# Side-chain replacements in a nanobody against a family 52 glycosyltransferase

The target is a family 52 glycosyltransferase from the Vibrio harveyi group, or possibly one domain of it.

Target sequence: MEKTFLFTQPISDLVTEDGKIELYKEISEKYNITVIKPHPRECTDYTKHFSCLVLDKFIPAEVLISPDDKNVHLYTLNSTSVLNLKEVNDNIQVDLLALDLHDFLTQWKTDKNLK

Starting nanobody, with residues numbered sequentially along each chain: QVQLQESGGGLVQAGGSLRLSCAASGNIDFIYFMGWYRQAPGKERELVASITYNGSTDYADSVKGRFTISRDNAKNTVYLQMNSLKPEDTAVYYCAALAAVSVTTPYGRRTFYRYWGQGTQVTVSS

Computed backbone of the complex, before any changes:
Amino acid sequence: MEKTFLFTQPISDLVTEDGKIELYKEISEKYNITVIKPHPRECTDYTKHFSCLVLDKFIPAEVLISPDDKNVHLYTLNSTSVLNLKEVNDNIQVDLLALDLHDFLTQWKTDKNLK
Amino acid sequence: QVQLQESGGGLVQAGGSLRLSCAASGNIDFIYFMGWYRQAPGKERELVASITYNGSTDYADSVKGRFTISRDNAKNTVYLQMNSLKPEDTAVYYCAALAAVSVTTPYGRRTFYRYWGQGTQVTVSS
Repeated sequence: MEKTFLFTQPISDLVTEDGKIELYKEISEKYNITVIKPHPRECTDYTKHFSCLVLDKFIPAEVLISPDDKNVHLYTLNSTSVLNLKEVNDNIQVDLLALDLHDFLTQWKTDKNLK
Repeated sequence: QVQLQESGGGLVQAGGSLRLSCAASGNIDFIYFMGWYRQAPGKERELVASITYNGSTDYADSVKGRFTISRDNAKNTVYLQMNSLKPEDTAVYYCAALAAVSVTTPYGRRTFYRYWGQGTQVTVSS
């Protein structure tokens, strides 16, 4: 079964909480996210906004990935530490959506006419 | 596409030194790490040394203190200085990079893949 993760990040210093939820909903729909893994430093309750599986934010990422998994896809804005999971299973696909987080969010807010 | 070009291999006497170079080229967006793997006949490929984009290094135990990896960010080039070479260091050495290329995506998505060079032979004679 295909597992498509969104690893979220604490970005509230760059966007509002509502903007963060809107962004992650766009990502979730676009990439068919099936699992949300919240960052441990976030206080956001993603279960209020998403119908997909929302994991406990304190679960270590390493236990989510089996060396034998073949259909794992992981999305994040710019968390480069998740790339270390390819040492556990190099067949997982890892996408970073925003290597420069500030520029990405600035352009996204401009496109959405948000503050 | 990322291409990795190795150079600097060859034949050397035990106790000698070699310096390997690997230059990355292509439509590279971001290189997370570059490094060196080696494979001796009949053995599995093993990591020798790696350096991440932020300068952090890792070494196989068998080469610690003898090999040094370094990076020239301006040239997307990694070097492996191999000192005090031993016959058991004889292998084909492969450059590898974990990198994303520039692709057209709605958000500038960066998909990371591991790329390999063609390999360069290092032979250490006794």

All structures and outcomes described here are computed predictions, and none has been checked by experiment.

1. F30I/Y32H/R114D gives a poorer predicted binder than the starting design, which remains the incumbent. Originally, CDR1 residue F30 rests on target L99, Y32 lies against target T80 and L83 and hydrogen-bonds to N84, and CDR3 residue R114 forms salt bridges with target E87 and D90. The variant cannot be placed reliably. Aspartate may be repelled by those two acids, but the replacements cannot be judged separately.

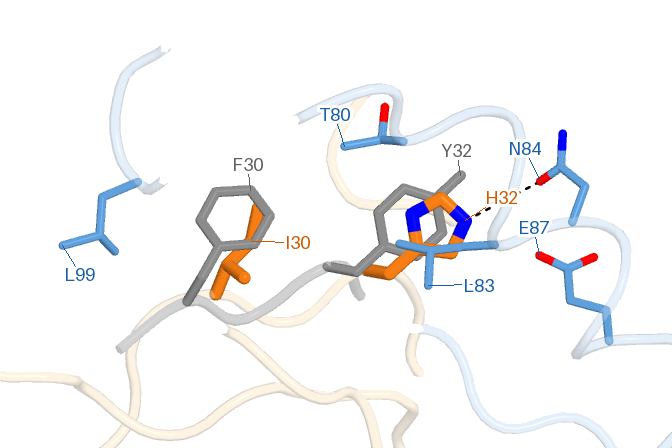
Y32H and F30I near target T80, L83, N84 and L99, with old side chains gray, new ones orange and target residues blue. Only one of the repeated predictions is pictured each time, with dashes for its possible hydrogen bonds; the discussion ignores those that don't recur across predictions.

2. Y53T/R109L/Y113Q is inferior by the score. In the incumbent, CDR2 residue Y53 touches target T80, while CDR3 residue Y113 has no steady partner. Binder R109 contacts target Y31 and L97, hydrogen-bonds to Y75 and pairs with D95. Leucine can make neither polar interaction, a plausible cost, although the variant's binding geometry is uncertain.

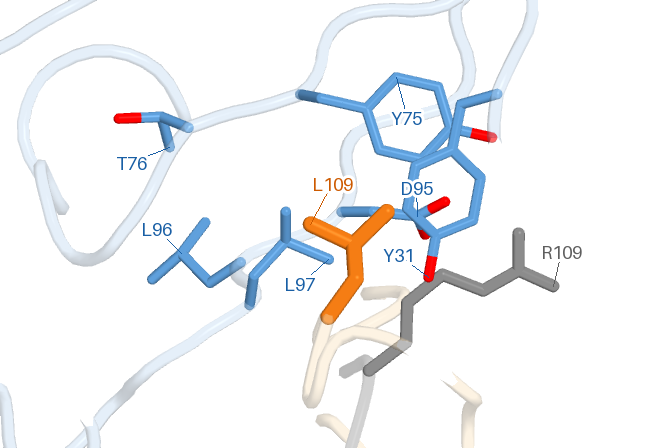
R109L laid onto the incumbent's pose, near target Y31, Y75, D95 and L97.

3. With L98D/F112Y/R114G, the modelled interaction gets weaker. In the incumbent's CDR3, L98 leans on target K86, and F112 sits against target L83 and L96 while bonding backbone to backbone with V94. The replacements add polarity at both nonpolar side chains and remove the arginine paired with target E87 and D90. Any of these could matter, and no dependable pose emerges.

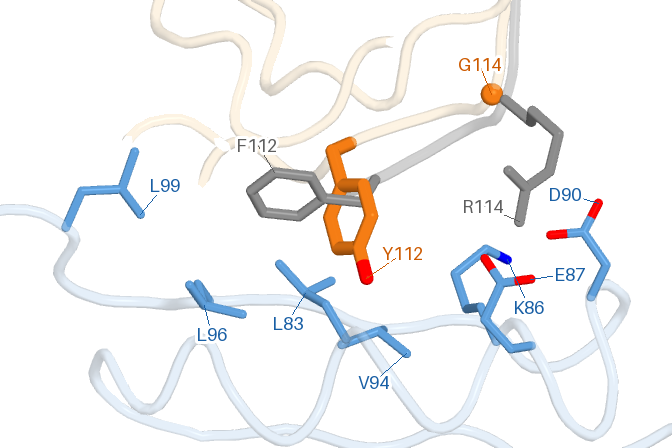
F112Y and R114G laid onto the incumbent's pose, near target L83, E87, D90 and L96.

4. F33K yields a far better predicted binder and becomes the incumbent. The CDR1 phenylalanine only grazes E87, on a target helix, whereas lysine forms a salt bridge with it. The gain probably comes from giving this carboxylate a flexible, positively charged partner.

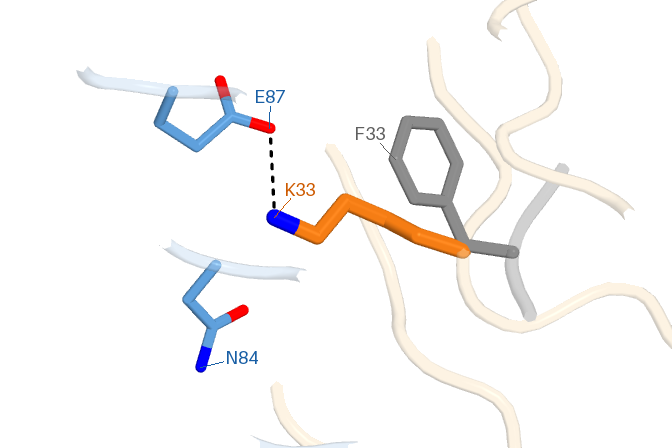
F33K beside target N84 and E87.

5. R110Y is predicted to be helpful and is carried forward. This CDR3 position keeps its backbone hydrogen bond to target L96, but its packing spreads from L99 alone to L96, L97, A98 and L99. An aromatic ring appears to suit this nonpolar stretch better than arginine does. Binder Y107 also gains contact with target W108 and a hydrogen bond to D111.

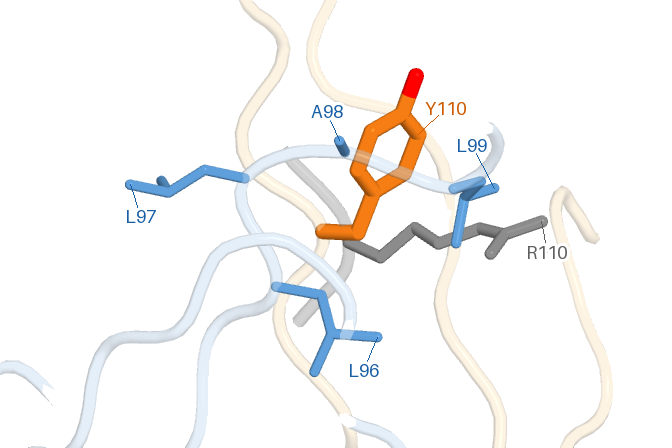
R110Y beside target L96, L97, A98 and L99.

6. G108S/F112Y/R114K is far less likely to bind, by the model. In the incumbent, G108 merely brushes target L96 and L97, F112 covers target L83 and L96, and R114 pairs with target E87 and D90. Although the aromatic ring and positive charge are preserved, the variant has no trustworthy placement, so the cause is unresolved.

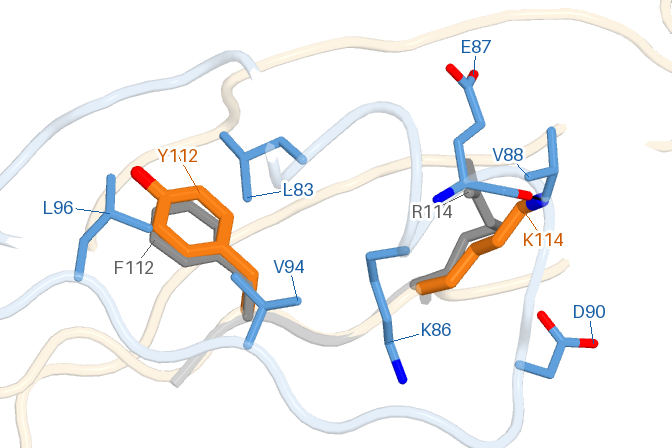
F112Y and R114K near target L83, E87, D90 and L96.

7. D29Y/K33Y/F112L is predicted to be harmful. In CDR1, Y29 packs against target L99, which aspartate scarcely reaches, and Y33 trades the salt bridge to target E87 for contact with L83. Binder L112 keeps the backbone bond but shifts its packing from target L83 to V94, retaining L96. Binder Y32 loses its hydrogen bond to target N84 and gains one to the S79 backbone. The lost salt bridge is a likely contributor, given design 4.

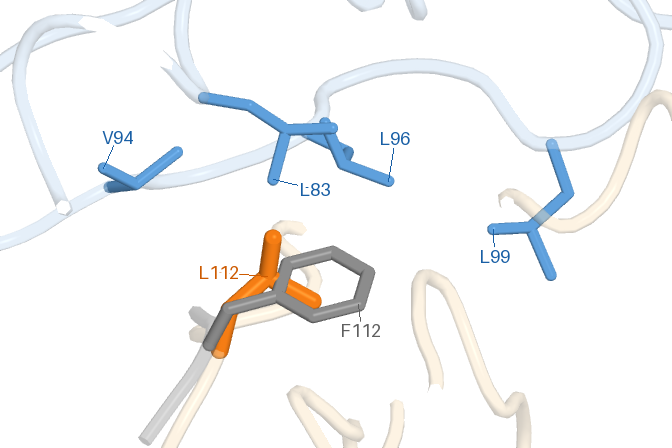
F112L among target L83, V94, L96 and L99.

8. F112L alone is inferior to the incumbent by the score. Leucine retains the backbone bond to target V94 and touches L83, K86 and V94, but no longer L96. Binder Y32 meanwhile exchanges target T80 and N84 for L96, and binder T111 loses target Q93. The penalty may reflect this wider rearrangement as much as the local change.

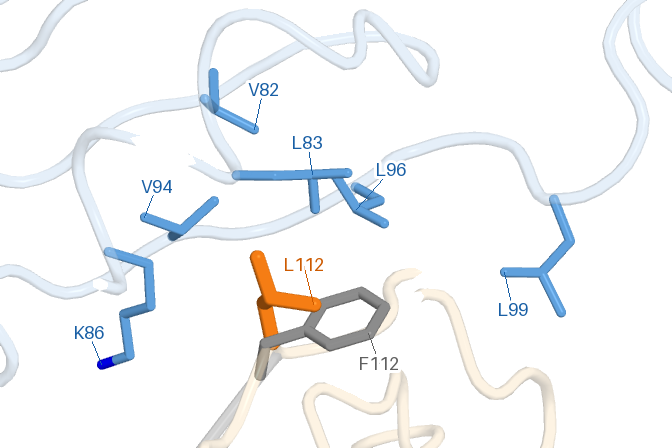
F112L among target L83, K86, V94 and L96.

9. With D29V/G108L/T111R, the modelled interaction gets stronger, and this design becomes the incumbent. Binder V29 makes firmer contact with target L99 than aspartate does, while L108 only skims target Y31. In CDR3, R111 still lies against target Q93 and D95 but replaces threonine's hydrogen bonds to D95 with a salt bridge. Binder Y107 moves from target F104 and W108 to K30 and Y31, and binder Y32 loses its bond to N84. Both the nonpolar contact and the charge pair may help; neither is isolated here.

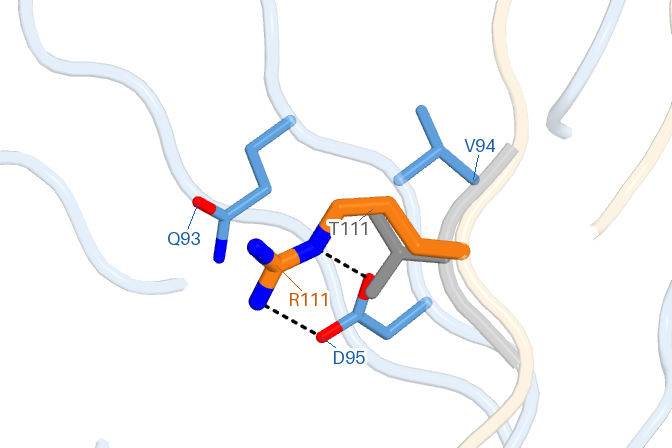
T111R beside target Q93, V94 and D95.

10. Y110L makes a much poorer predicted binder. The backbone bond to target L96 survives, but leucine packs only against L99, giving up tyrosine's coverage of L96, L97 and A98. Binder V29 also loses target L99. Nonpolar character alone seems insufficient here, and the breadth of the ring probably matters.

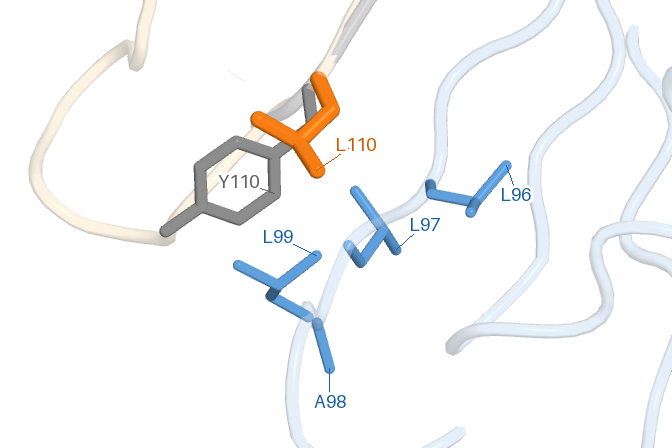
Y110L beside target L96, L97, A98 and L99.

11. R111N is far inferior by the score. Asparagine hydrogen-bonds to target D95 and the V94 backbone, but forfeits the D95 salt bridge and the contact with Q93. Neutral hydrogen bonds apparently do not substitute for arginine's charge and reach, which suggests that T111R contributes to the gain in design 9.

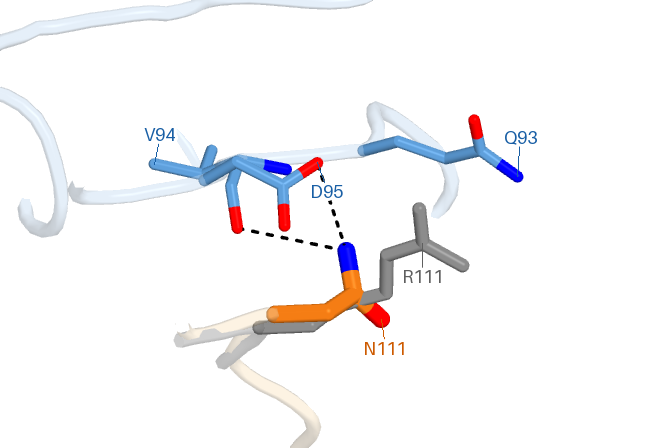
R111N beside target Q93, V94 and D95.

12. Y107R is predicted to be harmless but brings no clear gain, so the incumbent stays. Tyrosine at this CDR3 position lies against target K30 and Y31, on a helix, and arginine keeps only K30. The ring's contact with target Y31 therefore seems dispensable.

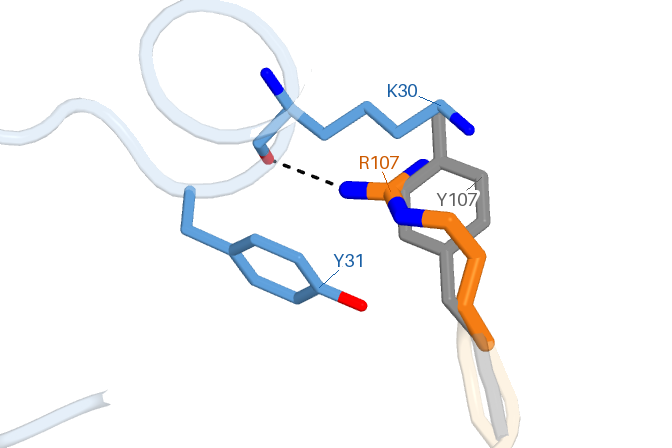
Y107R beside target K30 and Y31.

13. R109P leaves the nanobody less likely to bind, by the model. Proline still contacts target Y31 and D95 and adds L97, but the salt bridge to D95 disappears, and binder Y107 comes away from target K30 and Y31. The missing charge, proline's constraint on the loop, or both could be responsible.

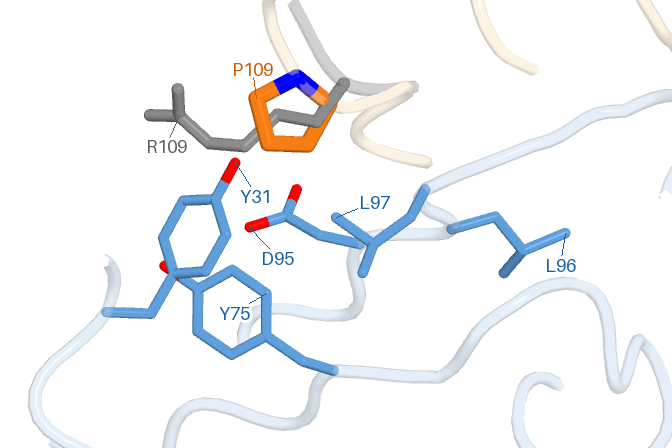
R109P near target Y31, D95 and L97.

14. F112V leaves the modelled interaction about unchanged and is not adopted. Valine preserves the backbone bond to target V94 and the packing against L83 and L96, and adds packing against V94. Binder R114 gains a hydrogen bond to the target E87 backbone. A ring thus appears unnecessary at 112. What may count is touching both target leucines, which L112 does in neither design 7 nor design 8.

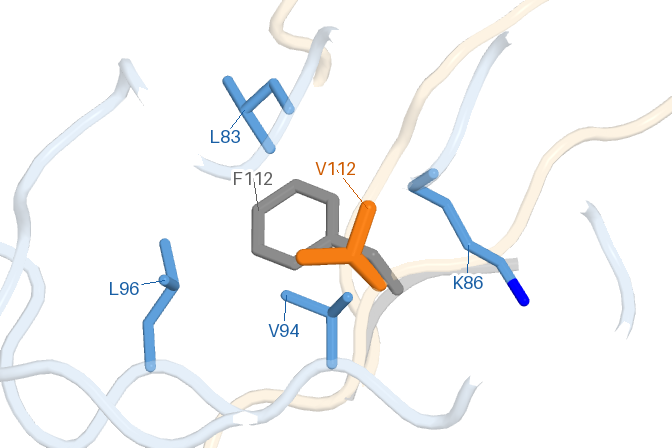
F112V among target L83, K86, V94 and L96.

15. R114Y is predicted to be very harmful. Tyrosine hydrogen-bonds to target E87 and lies against E87 and D90, but arginine's salt bridge with E87 is gone. This acidic patch seems to need a positive charge more than added surface contact.

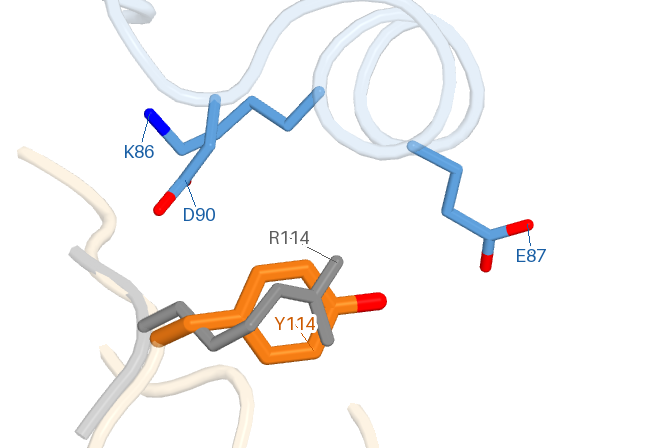
R114Y near target K86, E87 and D90.

16. Y110R, which restores the starting residue, makes the modelled interaction much weaker. Like leucine, arginine keeps the backbone bond to target L96 but packs only against L99. Binder V29 loses target L99, and binder Y107 loses target K30 and Y31. This supports the inference that tyrosine's broad packing matters, perhaps also by steadying other contacts.

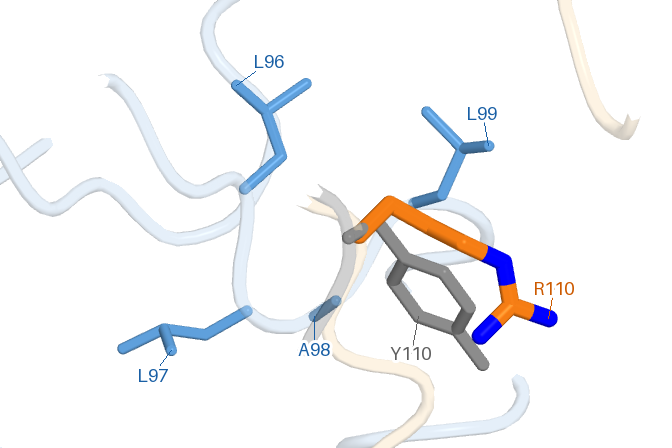
Y110R beside target L96, L97, A98 and L99.

The best design overall is design 9, which carries D29V/F33K/G108L/R110Y/T111R. It is a far better predicted binder than the starting nanobody, and its interface is modelled with confidence.

Final sequence: QVQLQESGGGLVQAGGSLRLSCAASGNIVFIYKMGWYRQAPGKERELVASITYNGSTDYADSVKGRFTISRDNAKNTVYLQMNSLKPEDTAVYYCAALAAVSVTTPYLRYRFYRYWGQGTQVTVSS

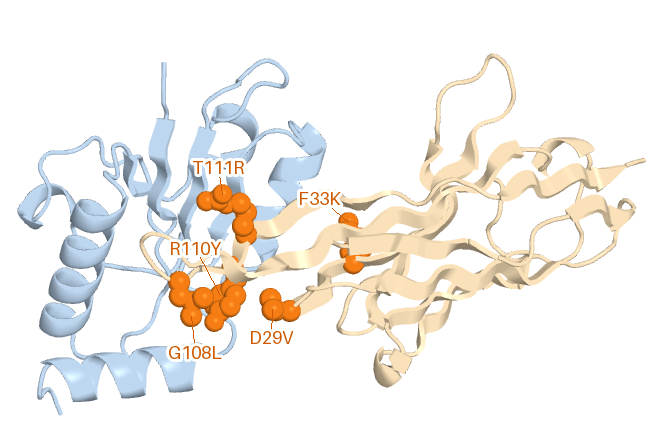
The whole final complex, with the target pale blue, the binder pale orange and side chains that differ from the start as orange spheres.

The predictions favor a binder whose CDR3 pairs backbone to backbone with the target strand at V94 and L96, through binder positions 112 and 110. Around this pairing they favor positive side chains facing the target's acids: K33 and R114 at E87, and R109 and R111 at D95. Binder position 110 does best with tyrosine spread across target L96 to L99, while 112 accepts phenylalanine or valine, each touching target L83 and L96. In CDR1, V29 and F30 cover target L99, and Y32 covers target T80 and L83, though their individual contributions are untested. Binder position 107 tolerates arginine. The predictions disfavor neutral residues at the salt-bridging positions, even those that add hydrogen bonds or packing, as well as leucine or arginine at 110 and leucine at 112. Tyrosine at 112 warrants caution, although it appears only alongside other replacements, including loss of R114.